# Antibody variants against a stress-response A/B barrel protein

The target is a stress-response A/B barrel domain-containing protein from Geodermatophilaceae: MLRHVVLFTWTEDTDPATRAATIAALRRLPEEVGGMTSFAIGPDLGLREGNAHTALVADFPDEEAYRGYATDERHLAVIAEHVTPHLAARSAVQYEVPTP

The starting antibody Fv, with heavy (HC) and light (LC) chains each numbered sequentially, is: VH: QVQLVESGGGVVRPGRSLRLSCAASGFKFMIYSMNWVRQAPGKGLEWVAYILIFGEFMYYRDSVKGRFTISRDDSKNTLYLQMNSLRTEDTAVYYCARTNLPINSKGGFSFVMDVWGLGTTVTVSS VL: DIVMTQSPLSLSVTPGEPASISCRSSQSLLKSGKSNKLDWYLQKPGHSPQLLIYLGSTRFSGVPDRFSGSGSGTEYTLKISRVEAEDVGVYYCMQPLQFPYTFGQGTKLEIK

Modelled complex:
Amino acid sequence: MLRHVVLFTWTEDTDPATRAATIAALRRLPEEVGGMTSFAIGPDLGLREGNAHTALVADFPDEEAYRGYATDERHLAVIAEHVTPHLAARSAVQYEVPTP
Amino acid sequence: QVQLVESGGGVVRPGRSLRLSCAASGFKFMIYSMNWVRQAPGKGLEWVAYILIFGEFMYYRDSVKGRFTISRDDSKNTLYLQMNSLRTEDTAVYYCARTNLPINSKGGFSFVMDVWGLGTTVTVSS
Amino acid sequence: DIVMTQSPLSLSVTPGEPASISCRSSQSLLKSGKSNKLDWYLQKPGHSPQLLIYLGSTRFSGVPDRFSGSGSGTEYTLKISRVEAEDVGVYYCMQPLQFPYTFGQGTKLEIK
Repeated sequence: MLRHVVLFTWTEDTDPATRAATIAALRRLPEEVGGMTSFAIGPDLGLREGNAHTALVADFPDEEAYRGYATDERHLAVIAEHVTPHLAARSAVQYEVPTP
Repeated sequence: QVQLVESGGGVVRPGRSLRLSCAASGFKFMIYSMNWVRQAPGKGLEWVAYILIFGEFMYYRDSVKGRFTISRDDSKNTLYLQMNSLRTEDTAVYYCARTNLPINSKGGFSFVMDVWGLGTTVTVSS
Repeated sequence: DIVMTQSPLSLSVTPGEPASISCRSSQSLLKSGKSNKLDWYLQKPGHSPQLLIYLGSTRFSGVPDRFSGSGSGTEYTLKISRVEAEDVGVYYCMQPLQFPYTFGQGTKLEIK
């Protein structure tokens, strides 16, 4: 099983309502695109200075399912409309986890 | 002003290597997927390679797979094409092109190459 | 690979007259029964390509309305209602439905 993790840092001029709208748009991806076995996204709790602002975790059965999601036009449209206008930094990792 | 400028072309013998660069300016490079497209002398356009936003996936035409590597450095706003084991059939003008995903009034979208560079010439001859 | 076939490969037109270019794909470019994944590009002499039409019929920003696209599935047409001297160049259809992206052979438009 493949786990995809993304950390987002938004620009300073991105207000809380805009951050919430971006999270809501990304949260619709499982229904609109599919391919994952689990999906979660949420804001950082602010417990430490210097943290990223939002984290996304999605699990896929294999790399082919992840590739289908990553290249899907609906996924890329959400990124272009909601993420890219407000993005200051992004870090990502994909790693293998045991199948339940 | 949105602009793409290719460089690194030249004349080389078969079996040698070249690295092409594409310098982007006037837009936020890291949020766009990018392409290389080539045109042999007197011939039509031929798509070569594609790299997804954030550099997560690369796709190649079969004739270059294993020999060419597309890459990007988002900190330098630069796209690259590493061309190894060059053949005479690789002789062409090489363009970089920005992928966009416009949405029409009916909610349809398509990947388009909306910004193109000026091209750089690669000549592979013995 | 999706094969894109254009006709004619060369076209000579009197200024002010219409022109028509056909593009056929080896398989349907209609995605989800709704979207025709077919783009048209123009390469003017000495220049890099420029986008004209996407989704079979949608004009890209700044493209004159004398250019129109039509068709669905496997057959598409680019029309120029009144050809002008600046329209000289090579026209390509291209499918972005799946990798590898593929172009037609090109249609060279010349002025008589």

All structures and binding outcomes here are computed predictions, not measurements.

1. What does HC E56Y, a tyrosine for a glutamate in CDR-H2, do to the starting design? Predicted binding is weaker. The glutamate forms a salt bridge with target R90 and a hydrogen bond with target Y66, whereas the tyrosine variant cannot be placed reliably on the target. Losing the negative charge beside that arginine is a likely cause. The start remains the running best.

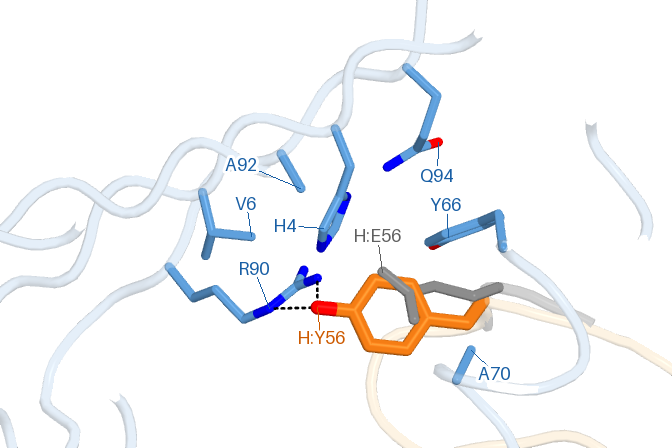
HC E56Y is shown near target Y66, A70 and R90, with the old side chain gray, the new one orange and target residues blue. Throughout, dashed lines are the polar contacts of just the one model drawn; the text follows the consensus of the predictions, so the two can differ.

2. How does HC Y59R, further along CDR-H2, fare? It ranks lower and is dropped. The tyrosine only grazes target R67 and T71, and the arginine variant yields no dependable structure to compare. A positive charge near target R67 may be unwelcome, or the aromatic ring may matter more than its faint contacts suggest.

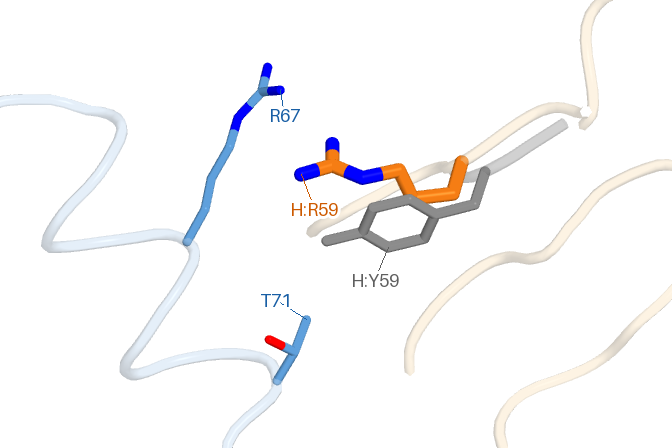
HC Y59R is shown beside target R67 and T71.

3. What happens when HC F54E puts an acid in place of a CDR-H2 ring? The replacement weakens predicted binding and is not kept. Phenylalanine rests against target L87 and R90. Glutamate could in principle pair with the arginine, but no trustworthy arrangement emerges. This spot probably needs a nonpolar surface, which suits both a leucine and the hydrocarbon stem of an arginine.

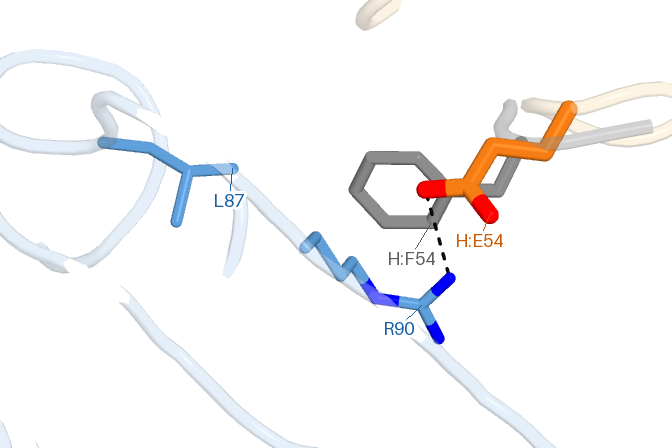
HC F54E is shown with target L87 and R90.

4. And HC M30W, which brings a large ring system into CDR-H1? Predicted binding is much stronger, and this becomes the running best. Methionine touches only target L87, while tryptophan also covers A88 and A89 on the adjoining strand, a broader fit that plausibly explains the gain. Other contacts shift too: HC F57 gains target T71, HC L101 gains target A80 and HC F111 gains target A77, while HC L52 loses target A70 and HC I53 loses target L76.

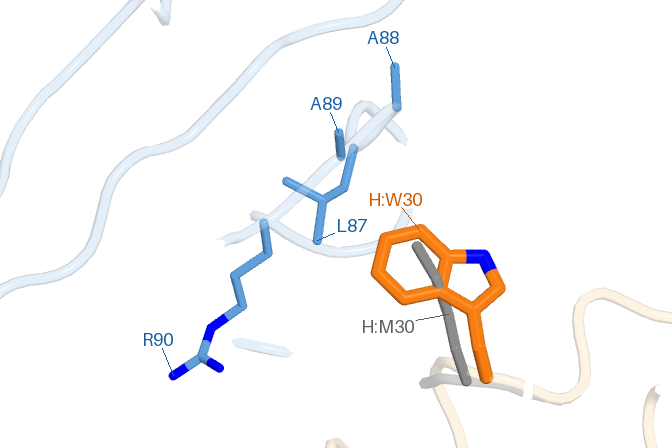
HC M30W is shown with target L87, A88, A89 and R90.

5. What does tryptophan do in CDR-H3, as HC F111W? This variant ranks lower, so phenylalanine stays. The original ring lies along a target helix, meeting E73, L76, A77 and A80. Tryptophan keeps target E73 and L76 and adds a hydrogen bond to the glutamate, but leaves both alanines. The new bond apparently does not repay the loss of close nonpolar fit.

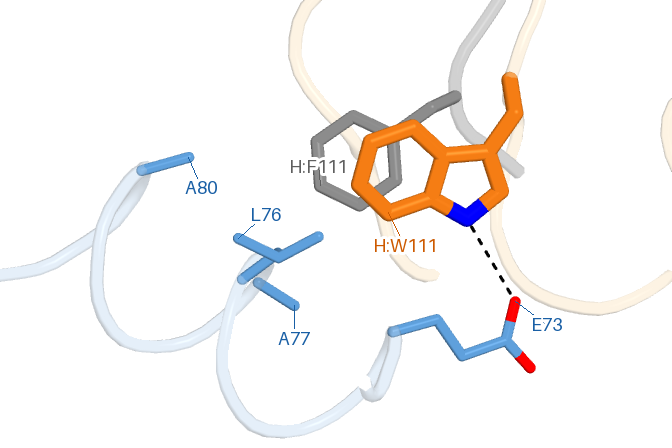
HC F111W is shown with target E73, L76, A77 and A80.

6. Suppose a nearby CDR-H3 side chain shrinks, as in HC F109V: what follows? Predicted binding is far weaker, and the replacement is discarded. Phenylalanine spans target E73, R74 and A77, of which valine reaches only A77. Elsewhere, HC K28 loses its hydrogen bond to the target L87 backbone, HC F57 loses target T71, and HC L101 trades target A80 for L76. The ring seems both to cover the helix and to help seat the whole antibody.

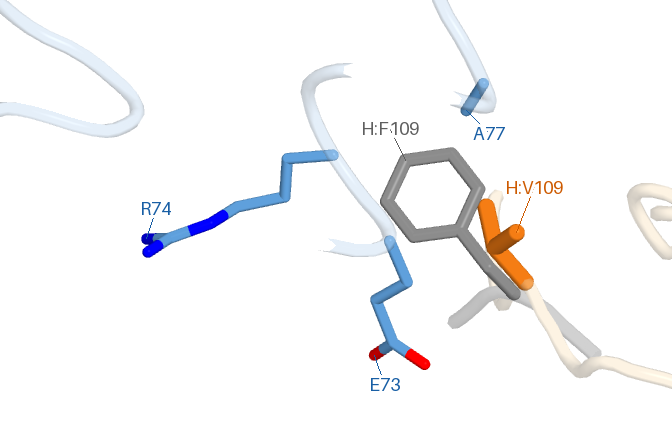
HC F109V is shown against target E73, R74 and A77.

7. How does one aromatic side chain compare with another in HC W30F? The phenylalanine version ranks lower, and tryptophan is retained. Like the earlier methionine, phenylalanine meets target L87 without extending to A88 and A89. HC L101 also moves from target A80 to L76, and HC F111 loses target A77. Taken together, the residues tried here suggest that reach onto the strand counts for more than aromatic character alone.

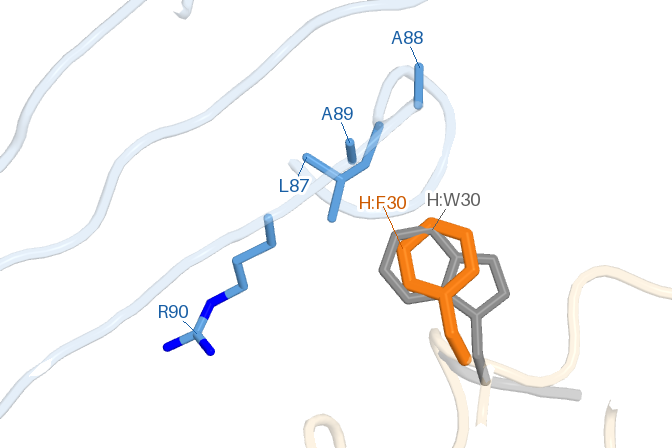
HC W30F is shown beside target L87, A88, A89 and R90.

8. What comes of HC K28R, an exchange of positive side chains in CDR-H1? It strengthens predicted binding and joins HC W30 in the running best. Lysine donates a hydrogen bond to the backbone of target L87, and arginine bonds to the backbone of both T84 and L87. Since the charge is unchanged, the benefit probably comes from the broad guanidinium group, which can bridge carbonyl oxygens where the target helix gives way to a loop.

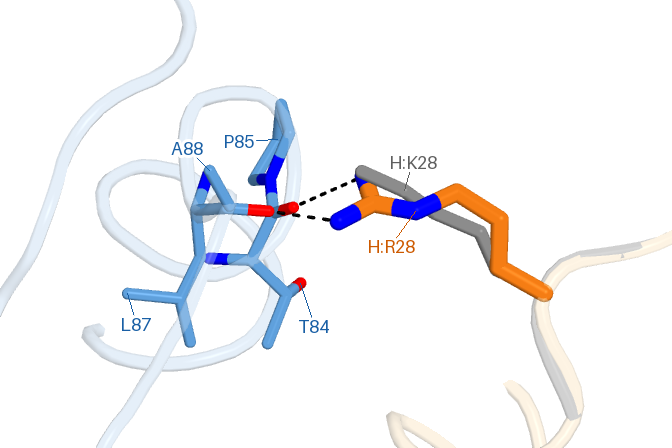
HC K28R is shown with target T84, P85, L87 and A88.

9. What about an arginine in CDR-H3, through HC G108R? The design ranks lower, and glycine stays. Neither residue makes lasting contact with the target. However, HC F111 loses target A77 and A80, while LC K31 gains a close contact with target E73. The effect looks indirect: glycine allows backbone shapes that other residues resist, so replacing it may alter how the loop presents its rings.

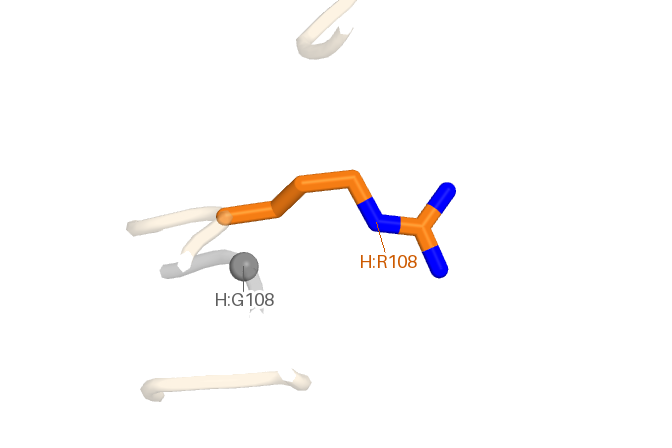
HC G108R is shown with no target residue near enough to draw.

10. Back in CDR-H2, where does the small, nonpolar replacement HC F54V land? It ranks far lower than the running best and is set aside. Phenylalanine lies against target L87 and R90, but with valine the binding geometry is too uncertain to read. Alongside the glutamate result in round 3, this suggests that being nonpolar is not enough, and that the position needs the ring's size and flat face.

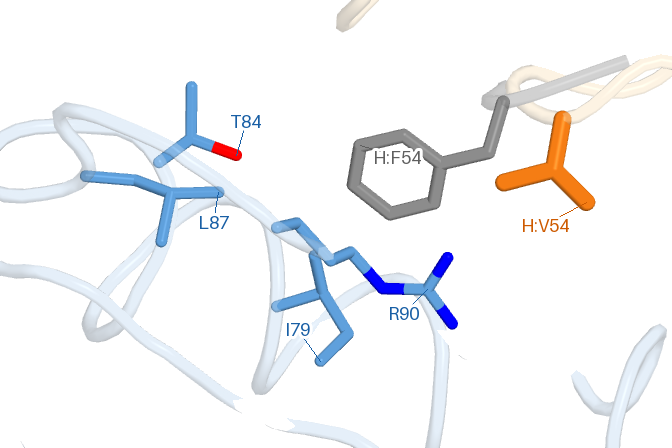
HC F54V is shown with target I79, T84, L87 and R90.

11. What is the effect of LC S32D, which adds a negative charge to CDR-L1? Predicted binding is essentially unchanged, and the running best keeps its serine. Neither serine nor aspartate engages the target consistently. Although its neighbor LC K31 forms a salt bridge with target E73, this position seems far enough from the contact surface to tolerate an acid.

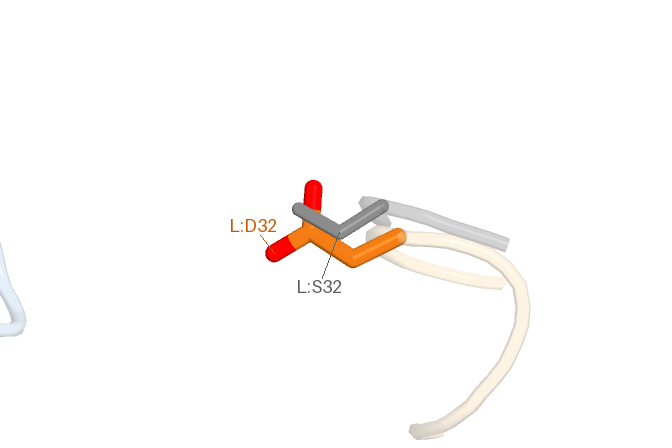
LC S32D is shown with no target residue within drawing range.

12. How does the design respond to HC Y59Q, a neutral, polar replacement in CDR-H2? Predicted binding is much weaker, so tyrosine remains. It only brushes target T71 at this stage, and glutamine holds no stable contact. Yet HC F57 loses target R67 and A70, and HC F111 loses target A77. With both arginine and glutamine ranking lower, a reasonable inference is that the tyrosine ring supports neighboring residues that do the touching.

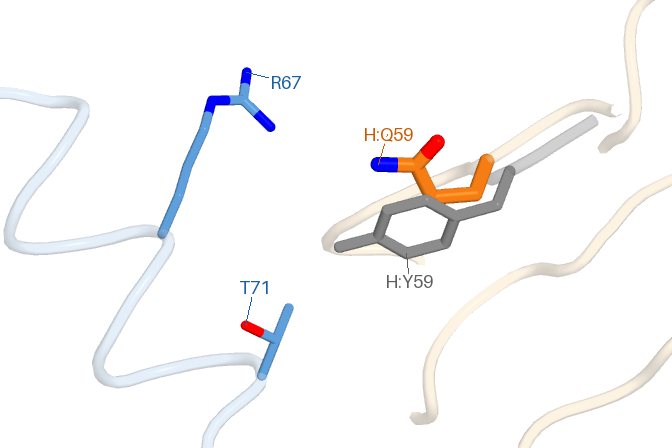
HC Y59Q is shown near target R67 and T71.

13. What if HC L52R places a long, charged side chain in CDR-H2? The variant ranks far lower and is not carried forward. Leucine makes a nonpolar contact with target L76, and with arginine the complex has no well-defined arrangement. Crowding and the cost of burying a charge are both plausible reasons, though no reliable contacts are available to separate them.

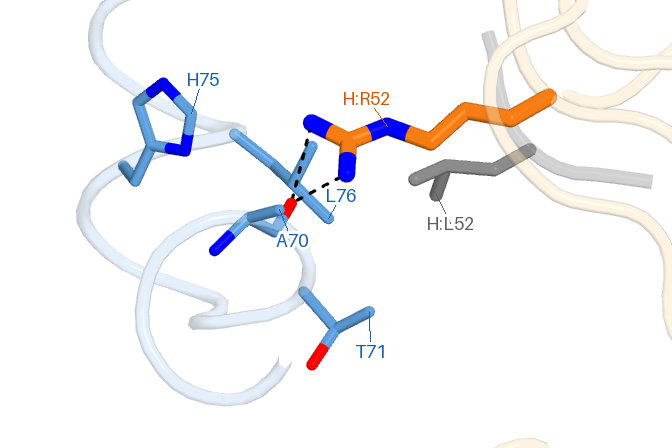
HC L52R is shown among target A70, T71, H75 and L76.

14. And a nonpolar ring at the same position, HC L52F? Here too predicted binding is far weaker, leaving leucine in place. Phenylalanine keeps target L76 and adds T71, and LC K31 settles against target E73, but HC F111 comes away from target A77 and A80. Both replacements tried here are larger than leucine, so the space may be limited, with extra bulk disturbing the fit of CDR-H3.

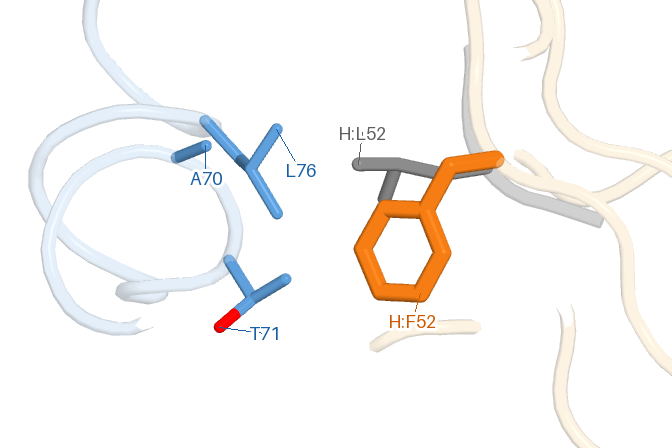
HC L52F is shown with target A70, T71 and L76.

15. How does HC F111W fare now that HC R28 is present? It again ranks lower, and the running best is unchanged. In this background phenylalanine touches target L76, A77 and A80, whereas tryptophan touches E73, L76 and A80. HC L101 also loses target A77. Both rounds with this replacement give up contact with that alanine, which suggests that the smaller ring sits better on this part of the helix.

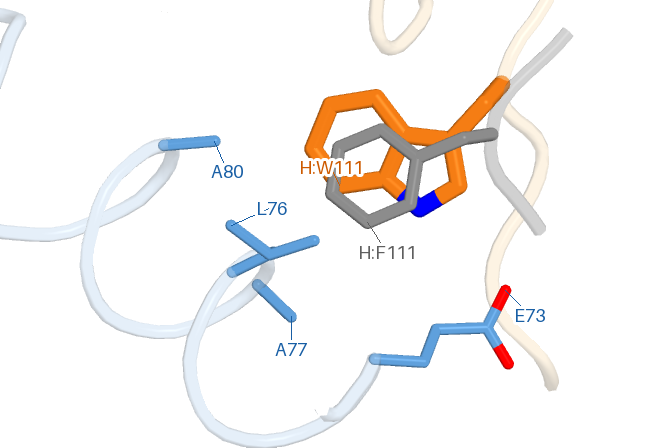
HC F111W is shown beside target E73, L76, A77 and A80.

16. What results from HC F57D, an aspartate in CDR-H2? Predicted binding becomes much weaker, and the replacement is dropped. Phenylalanine covers a helical patch formed by target Y66, R67, A70 and T71, while the aspartate variant cannot be positioned with any certainty. Any attraction to target R67 presumably falls short of replacing the broad surface that the ring buries.

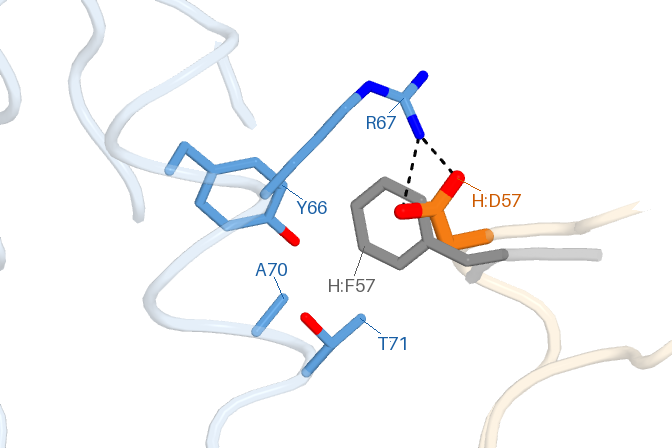
HC F57D is shown with target Y66, R67, A70 and T71.

17. What does HC P102A, an alanine for a proline in CDR-H3, bring? It ranks higher and becomes the running best. Neither residue holds a persistent contact with the target, but the adjacent HC L101 gains target E81, while HC F111 loses target A80. Releasing proline's backbone constraint may let the loop settle more favorably, although this trade of contacts does not by itself explain the gain.

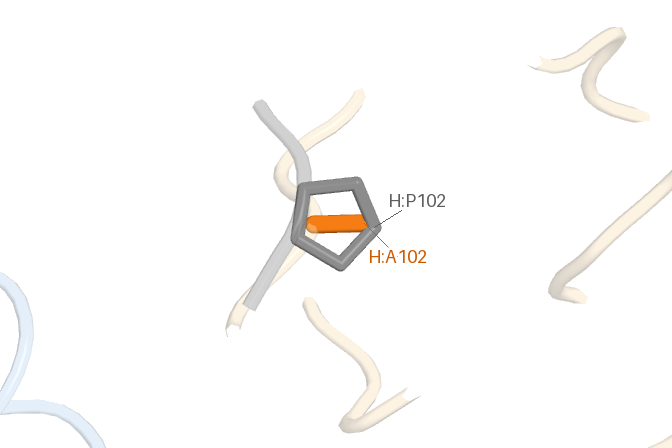
HC P102A is shown with no target residue close enough to appear.

The best design overall carries HC K28R/M30W/P102A, ranks far higher than the start and has a confidently predicted interface. Its sequence is: VH: QVQLVESGGGVVRPGRSLRLSCAASGFRFWIYSMNWVRQAPGKGLEWVAYILIFGEFMYYRDSVKGRFTISRDDSKNTLYLQMNSLRTEDTAVYYCARTNLAINSKGGFSFVMDVWGLGTTVTVSS VL: DIVMTQSPLSLSVTPGEPASISCRSSQSLLKSGKSNKLDWYLQKPGHSPQLLIYLGSTRFSGVPDRFSGSGSGTEYTLKISRVEAEDVGVYYCMQPLQFPYTFGQGTKLEIK

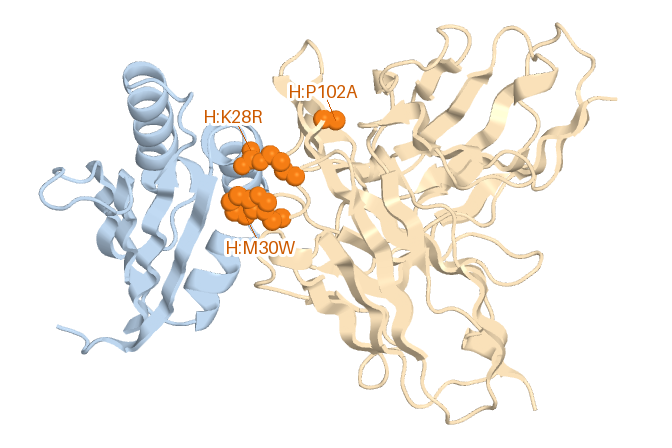
The whole final complex is shown with the target pale blue, the binder pale orange and the side chains that differ from the start as orange spheres.

What, then, does this target want from a binder? Along target T84 to A89, the predictions favor CDR-H1 side chains with reach: arginine at HC 28 to hydrogen-bond with the backbone, and tryptophan at HC 30 to cover target L87, A88 and A89. HC I31 adds a contact with target T84.

In CDR-H2 they favor phenylalanine at HC 54 against target L87 and R90, glutamate at HC 56 to pair with target R90 and Y66, phenylalanine at HC 57 over the helical patch from target Y66 to T71, and a leucine-sized side chain at HC 52 against target L76. The helix from target E73 to E81 is covered by nonpolar HC L101, F109 and F111. LC K31 and K37 form salt bridges with target E73, though neither lysine is varied here. Among positions with little direct contact, the predictions prefer tyrosine at HC 59, alanine at HC 102 and glycine at HC 108.

The predictions argue against exchanging the contacting rings for small or acidic side chains, removing the acid at HC 56, and enlarging HC 52 or HC 111. Extra size is favored where it extends the interface, as in CDR-H1, and disfavored where it appears to lift CDR-H3 away from target A77.